User: The target is an HTH HARE-type domain-containing protein from Mycoplasmatota.

Target sequence: MKTMLEHAIDFIHRENNHEFSFYEIFDYVQEKMQDQWNEKFVSDSNSFESVRELKMGELYRIMTVDRRFARTADGNWISNEAN

Starting minibinder: MSKLEEAKEIIEGYLKDPDLYEKLRQLKTLRKAAKEAKTEEEKEEIMKFMIEVAKDILDEYGLDYPEFKKNRKIMEEFIELLLELLEEEEKENQ

Modelled complex:
């Protein structure tokens, strides 16, 4: 069982010297979790796009305080877990 | 029993739910960030974020406790109970 943050870490650790946009990271997270989100949160009154937007904001916000991520000068993201 | 103890028991029944587990892990990350905060303003913003996460947990499981949402001290106590539950769950899975 992996959280959004753990999936994001899995993705960014694939290439520790590579910068990724937030959207590249989130697309990977969504791929891994969208079936769960559809099952748990999507309803007649709560579209998948609304759920996706909320999850995107949640991931971004927690990434800004988690020391395993570093934001670059260009606004991209790189792993802070050296080596 | 108190509303706080009631909430704890109900949430404990959902510890295997991936969505709850994720929110509890977020609270753990935020508590660490709050301890590392360099200013009182930064710490306060992180504490507000933790309270938002705790409110989302209550809403997700249909727990309607107006006193929790009106009283920050009670919400902070609830957050500590949630983190205790996470700690116990992670210890058992070692």

All structures and outcomes here are predictions from modelled interfaces, not measurements.

The binder's K23, in helix 2, sits near the like-charged target K55. What does K23->Y do?

Model: The variant ranks far lower than the start and has no reliable pose. Removing a possible repulsion is not enough, and this spot may suit a slim, flexible side chain better than a ring.

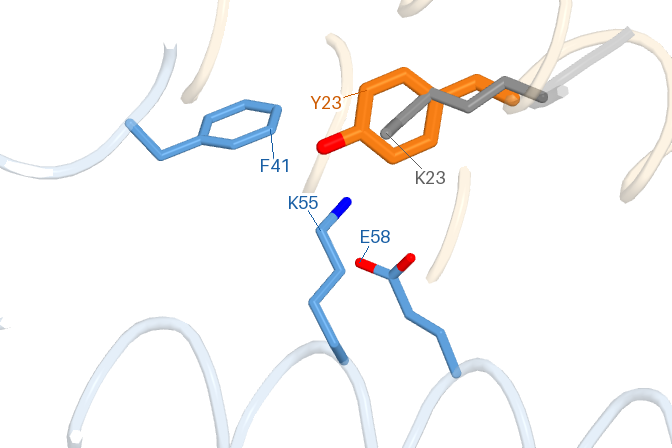
K23->Y is shown with the old side chain in gray, the new one in orange, and target F41, K55 and E58 in blue. Each close-up shows one of several predicted models, with close polar atoms joined by dashes; some don't hold up in repeat predictions, and the text doesn't count them.

User: What about D17->L, E22->Q and E52->G? Loop residue D17 forms a salt bridge with target K40, and E52 in helix 3 forms one with target R61. E22, in helix 2, rests on target T3 and M4 and hydrogen-bonds to the M4 backbone.

Model: This ranks far lower, with no dependable placement on the target. Losing acidic partners for the target's basic residues is a plausible cause, though no single substitution can be blamed.

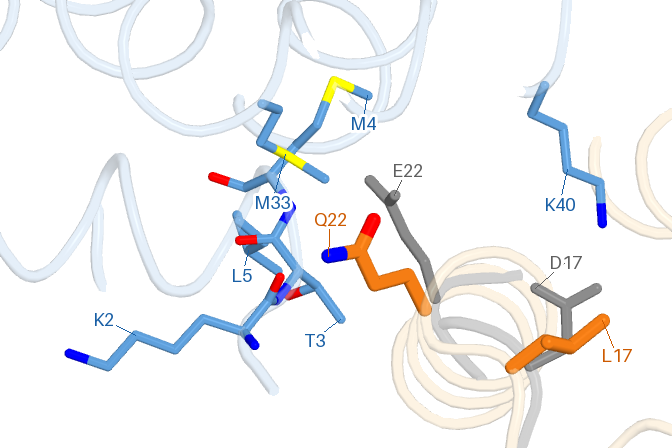
E22->Q and D17->L are laid onto the earlier pose beside target T3, M4 and K40.

User: And D19->I, A33->W and E60->K? In helix 2, D19 contacts target K40 and F41, and A33 meets target V65. E60, in helix 3, grazes the same K40 and F41.

Model: The combination ranks far lower, and its pose is uncertain. Tryptophan may crowd target V65, while the other changes remove negative charge near target K40.

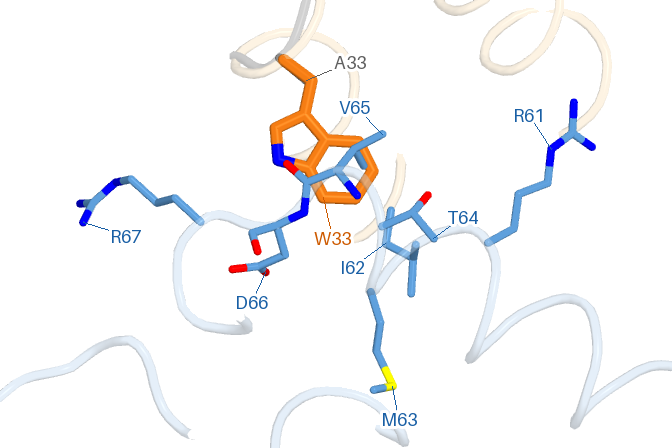
A33->W is overlaid on the earlier pose near target I62, V65 and D66.

User: How do D17->E, R25->N and F49->E fare? D17 pairs with target K40, R25 in helix 2 brushes target T3 and E6, and F49 in helix 3 lies against target R61.

Model: They rank far below the start, without a trustworthy pose. Glutamate could pair with arginine in principle, but may replace the ring's broad surface poorly. The other substitutions could also contribute.

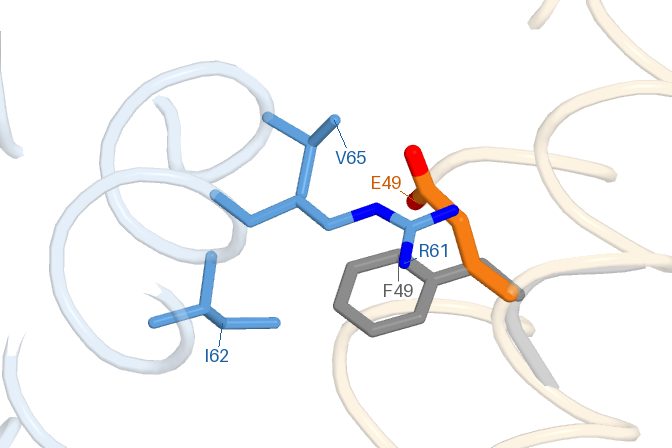
F49->E is placed on the earlier pose beside target R61, I62 and V65.

User: What if that ring against target R61 changes alone, through F49->W?

Model: The rank is about level, so the start remains the best design so far. W49 still lies on target R61. Binder Q26 gains a hydrogen bond to target E58, but binder E22 nears that same acid, E52 loses its salt bridge, and binder T29 leaves target D66. These shifts may cancel.

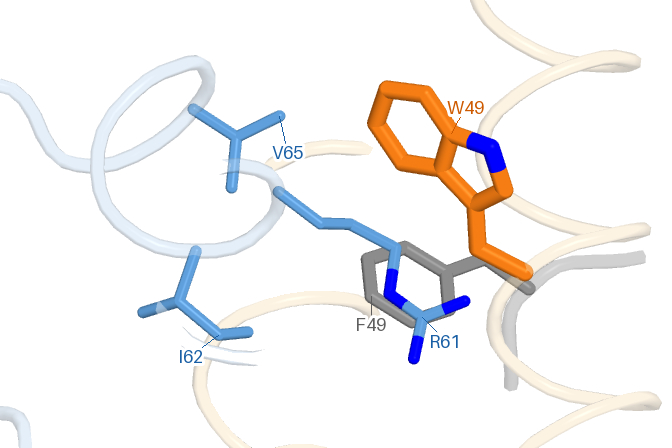
F49->W is shown with target R61, I62 and V65.

User: Suppose F49->W comes with R25->G, replacing the arginine that skims target T3 and E6.

Model: The pair ranks higher and becomes the best design so far. G25 has no lasting target contact, while W49 now spreads across target R61, I62 and V65. Since tryptophan alone makes little difference, removing the arginine may let it settle onto this largely hydrophobic patch.

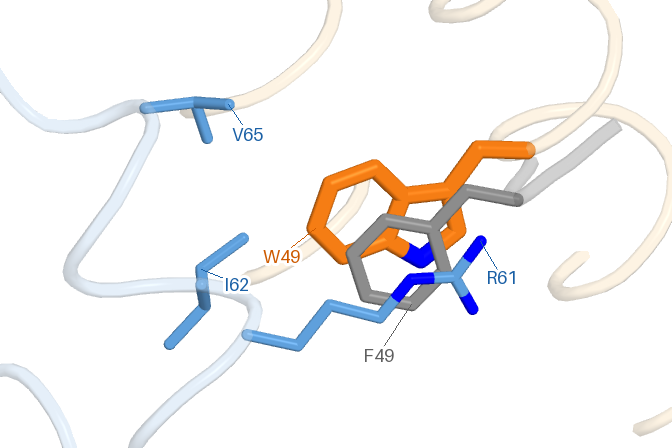
F49->W in this variant appears beside target R61, I62 and V65.

User: From there, what about E22->W and E36->V? E22 holds target T3 and M4. E36, in helix 2, meets target R67 through packing, a salt bridge and a backbone hydrogen bond.

Model: That ranks lower. W22 additionally reaches target L5, E58, L59 and I62, hydrogen-bonding to E58, but loses the bond to the M4 backbone. V36 hardly reaches target R67. The added surface apparently fails to repay the lost polar interactions.

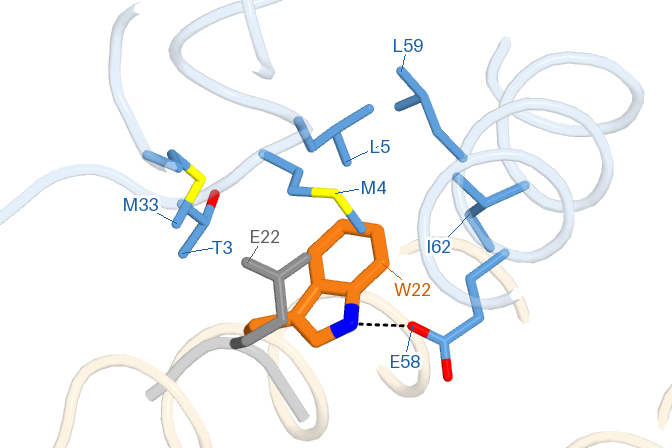
E22->W is shown among target T3, M4, L5, E58, L59 and I62.

User: W49 covers target R61, I62 and V65. What does reverting it with W49->F do?

Model: The reversion ranks lower. Phenylalanine keeps target R61 and I62 but misses V65, suggesting that the larger ring's reach helps once G25 is present.

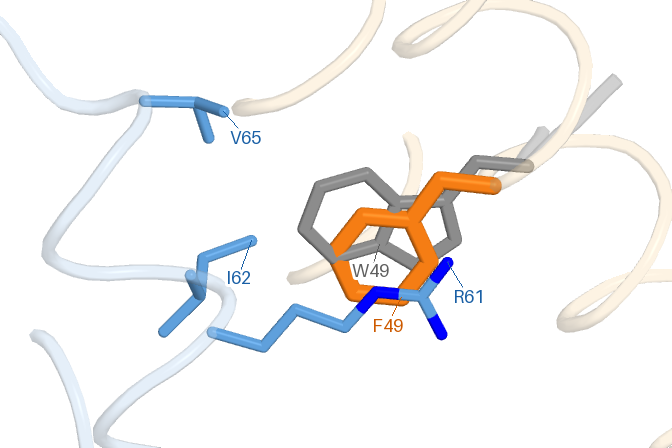
W49->F is drawn against target R61, I62 and V65.

User: Binder E60 now has a salt bridge with target K40. How does E60->Q compare?

Model: It ranks about the same and is not kept. Q60 has no persistent target contact, and binder E36 loses its packing against target R67. This particular bridge seems dispensable.

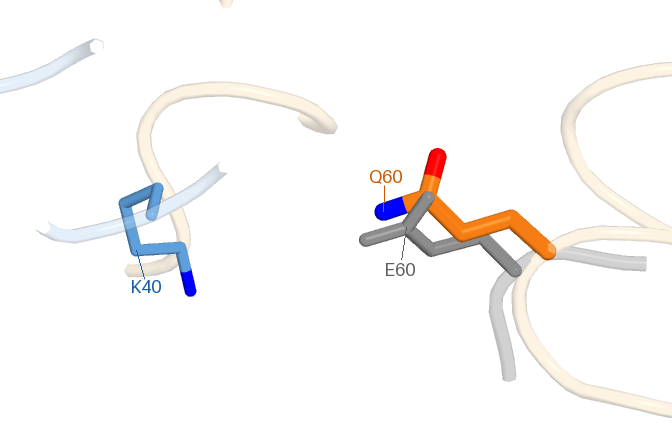
E60->Q appears next to target K40.

User: What about E22->Y, at the glutamate that touches target T3 and bonds to the M4 backbone?

Model: Tyrosine ranks far lower, and no convincing pose emerges. A bulky ring may be unable to reproduce that hydrogen bond near the start of the target helix, where acidic side chains often fit well.

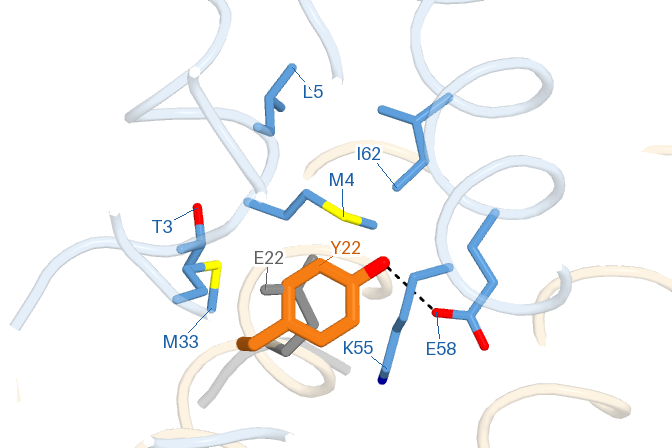
E22->Y is shown near target T3, M4, L5 and E58.

User: And W49->K, replacing the ring over target R61, I62 and V65?

Model: This variant ranks far lower and cannot be placed reliably. Lysine would put positive charge beside the target's arginine and cover the hydrophobic residues poorly, which may explain the drop.

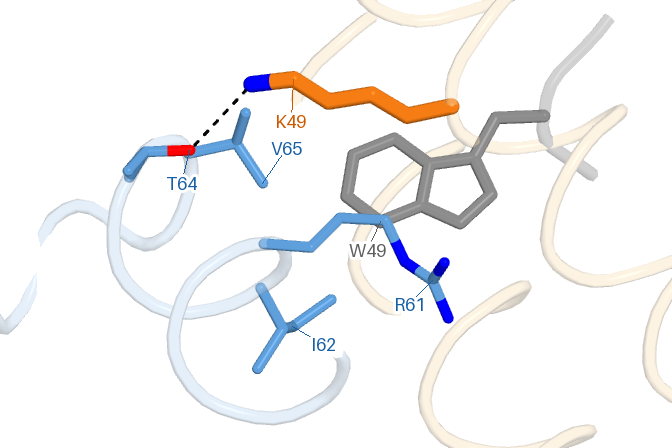
W49->K is drawn with target R61, I62, T64 and V65.

User: What if E22->D and W49->L come together, changing the contacts with target T3 and M4 and with that same patch?

Model: The rank is essentially unchanged, and neither is carried forward. D22 preserves the backbone hydrogen bond, though it lies near target E58, and L49 touches only target R61. Binder D17 gains packing on target K40, while binder K23 pairs with target E58 and nears K55. The gains may offset leucine's shorter reach.

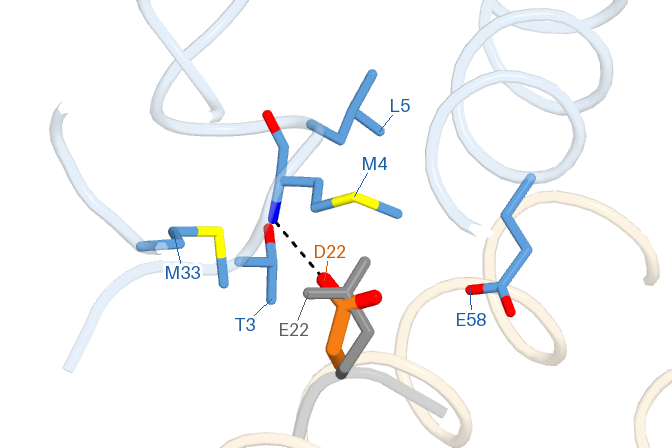
E22->D is shown with target T3, M4, L5 and E58.

User: How about K16->V, D19->Y and Y21->S? Loop residue K16 grazes target M1, D19 contacts target K40 and F41 and pairs with K55, and Y21 in helix 2 rests on target M1 and T3.

Model: They rank about level with the best design so far, which stays. V16 has no stable contact, Y19 keeps only target F41, and S21 just brushes target T3. Binder T29 leaves target L5, but a new salt bridge from binder K23 to target E58 may compensate.

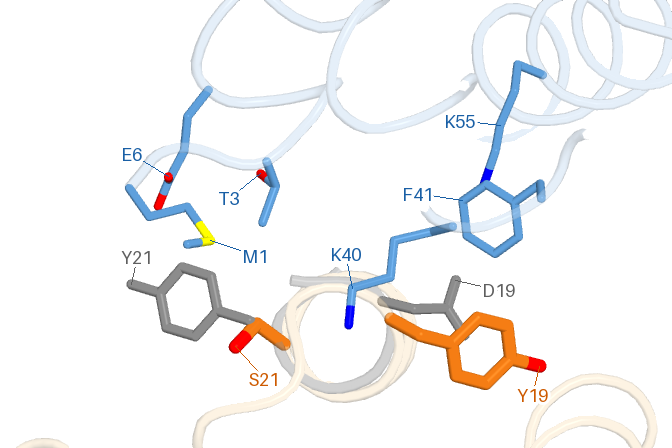
D19->Y and Y21->S appear with target M1, T3, K40, F41 and K55.

User: What do L15->Y and Y21->F do? L15, in the loop, lightly touches target M1, and Y21 lies on target M1 and T3.

Model: Together they rank lower. Neither new ring stays in contact with the target, and binder E36 loses its packing on target R67. This edge of the interface may loosen, through either substitution or both.

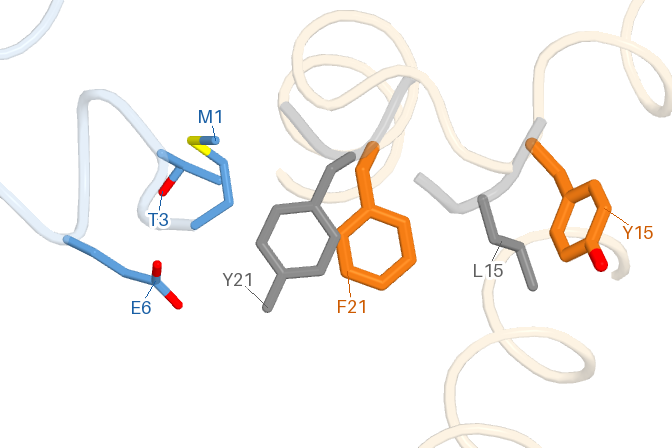
Y21->F and L15->Y are shown near target M1, T3 and E6.

User: Consider I11->L, L15->A and E45->Q. L15 skims target M1, while I11 in helix 1 and E45 in helix 3 have no regular target contact.

Model: This ranks higher, and all three are carried forward. None of the new residues steadily touches the target, yet target E58 gains a salt bridge from binder K23 and a hydrogen bond from binder Q26. Binder E22 also nears that acid, while T29 and W49 lose target D66 and I62, respectively. A subtle repositioning may be responsible, but no one substitution can take the credit.

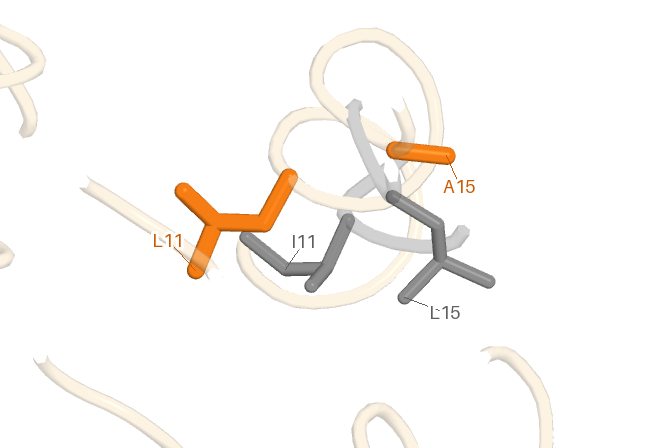
L15->A and I11->L are shown with no target residue close enough to draw.

User: What about K16->R, K23->R and E60->F? K16 brushes target M1, K23 pairs with target E58 near K55, and E60 bridges to target K40 and touches F41.

Model: The variant ranks far lower, leaving no credible pose. Arginine keeps the charge at binder position 23, but its broader tip may fit poorly, and phenylalanine cannot pair with target K40. Their effects are not separated here.

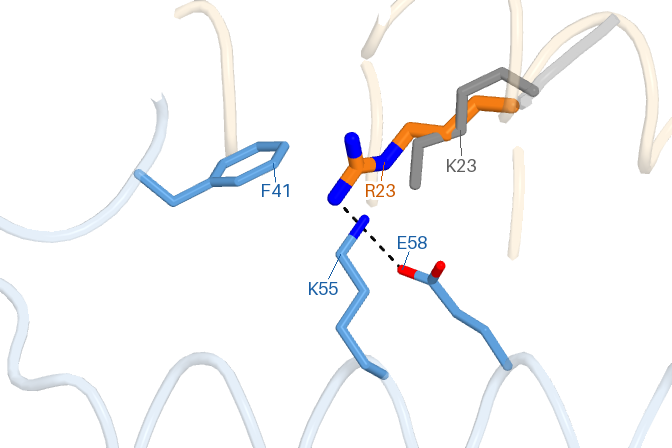
K23->R is drawn beside target F41, K55 and E58.

User: Binder E88, in helix 5, has no sustained target contact. What happens with E88->K?

Model: It ranks higher, giving a new best design so far. K88 also stays off the target, though binder D19 gains contact with target Q36. Any benefit is probably indirect, perhaps from less repulsion within this glutamate-rich helix.

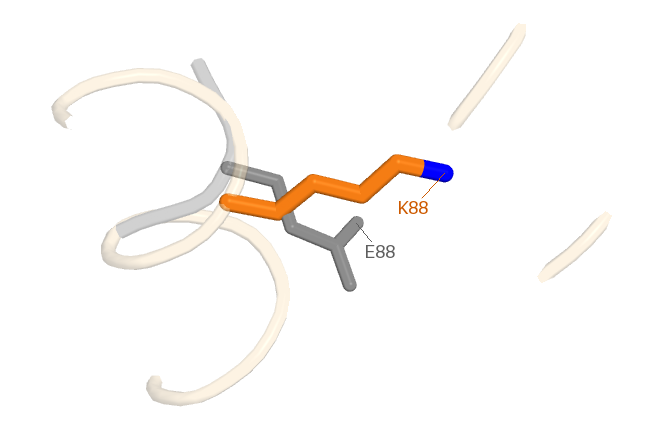
E88->K is shown with no target residue in drawing range.

User: And E89->I, at the neighbor that likewise lacks a steady target contact?

Model: This ranks higher too and is kept. I89 makes no lasting contact, and the interface contacts do not explain the gain.

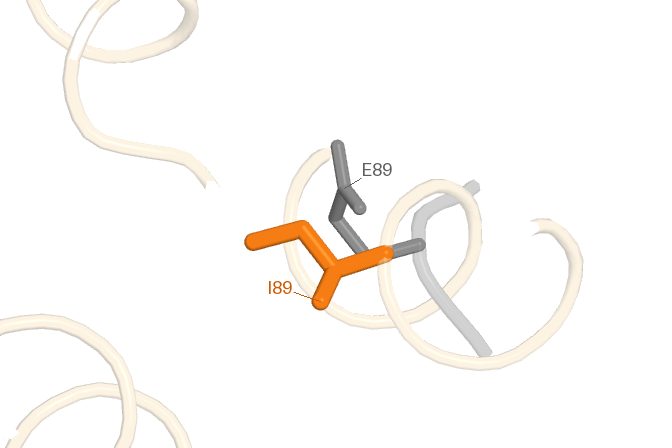
E89->I appears without any nearby target residue.

User: How do Y21->F and E60->W fare? Y21 rests on target M1 and T3, and E60 touches target K40 and F41, forming a salt bridge with K40.

Model: They rank lower. Both new rings keep those packing partners, but target K40 loses that salt bridge and a hydrogen bond from binder Y61. These losses may outweigh binder K23 moving away from target K55. Still, E60->Q gives up the bridge without a drop, so tryptophan's bulk or the missing tyrosine hydroxyl could matter instead.

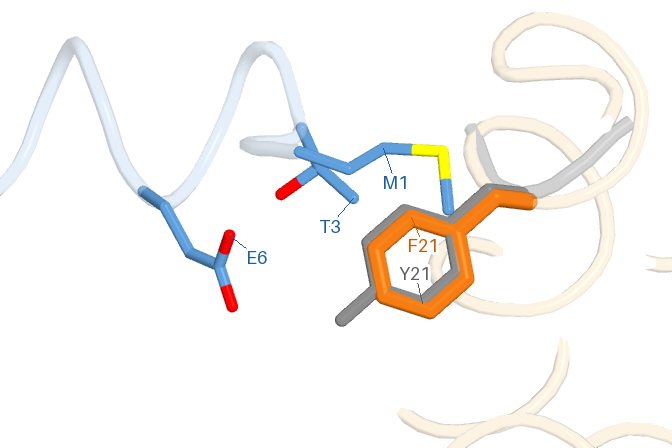
Y21->F is shown beside target M1, T3 and E6.

User: Which design is best overall, and what does this target want from a binder?

Model: The best design is: MSKLEEAKEILEGYAKDPDLYEKLGQLKTLRKAAKEAKTEEEKEQIMKWMIEVAKDILDEYGLDYPEFKKNRKIMEEFIELLLELLEKIEKENQ

It carries I11->L, L15->A, R25->G, E45->Q, F49->W, E88->K and E89->I. It ranks far higher than the start, with a confidently predicted interface.

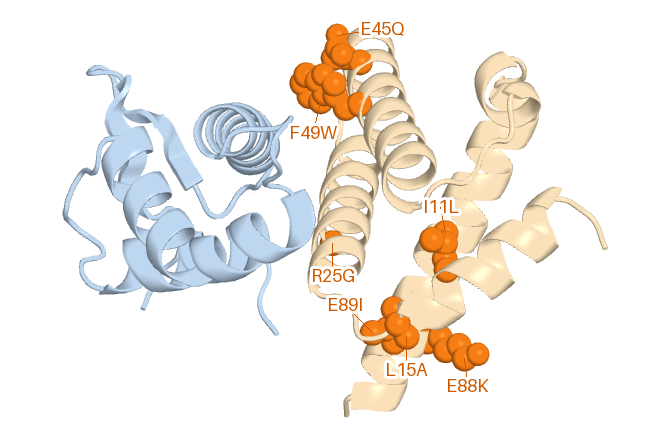
The final complex shows the target in pale blue and the binder in pale orange, with side chains that differ from the start as orange spheres.

The predictions favor an interface carried by binder helices 2 and 3. Position 49 suits a hydrophobic side chain against target R61, preferably tryptophan alongside G25, though leucine holds level in combination with D22. Position 22 suits an acid that hydrogen-bonds to the target's M4 backbone. Binder K23 and Q26 supply polar partners for target E58, while the small T29 and A33 meet target L5 and V65.

Around them, binder acids face target bases: D17, D19 and E60 at K40, E36 at R67, and E52 at R61. Not every contact appears essential, since some variants changing D19, Y21 or E60 hold their rank.

The predictions disfavor tyrosine at binder position 22 or 23 and lysine at 49. Variants that remove several interface acids, or include W22, W33, F21 or a ring at 60, also rank lower, although only combinations support those warnings. Of the retained substitutions, only W49 steadily touches the target, so the predictions favor preserving the polar contacts while adjusting the binder around them.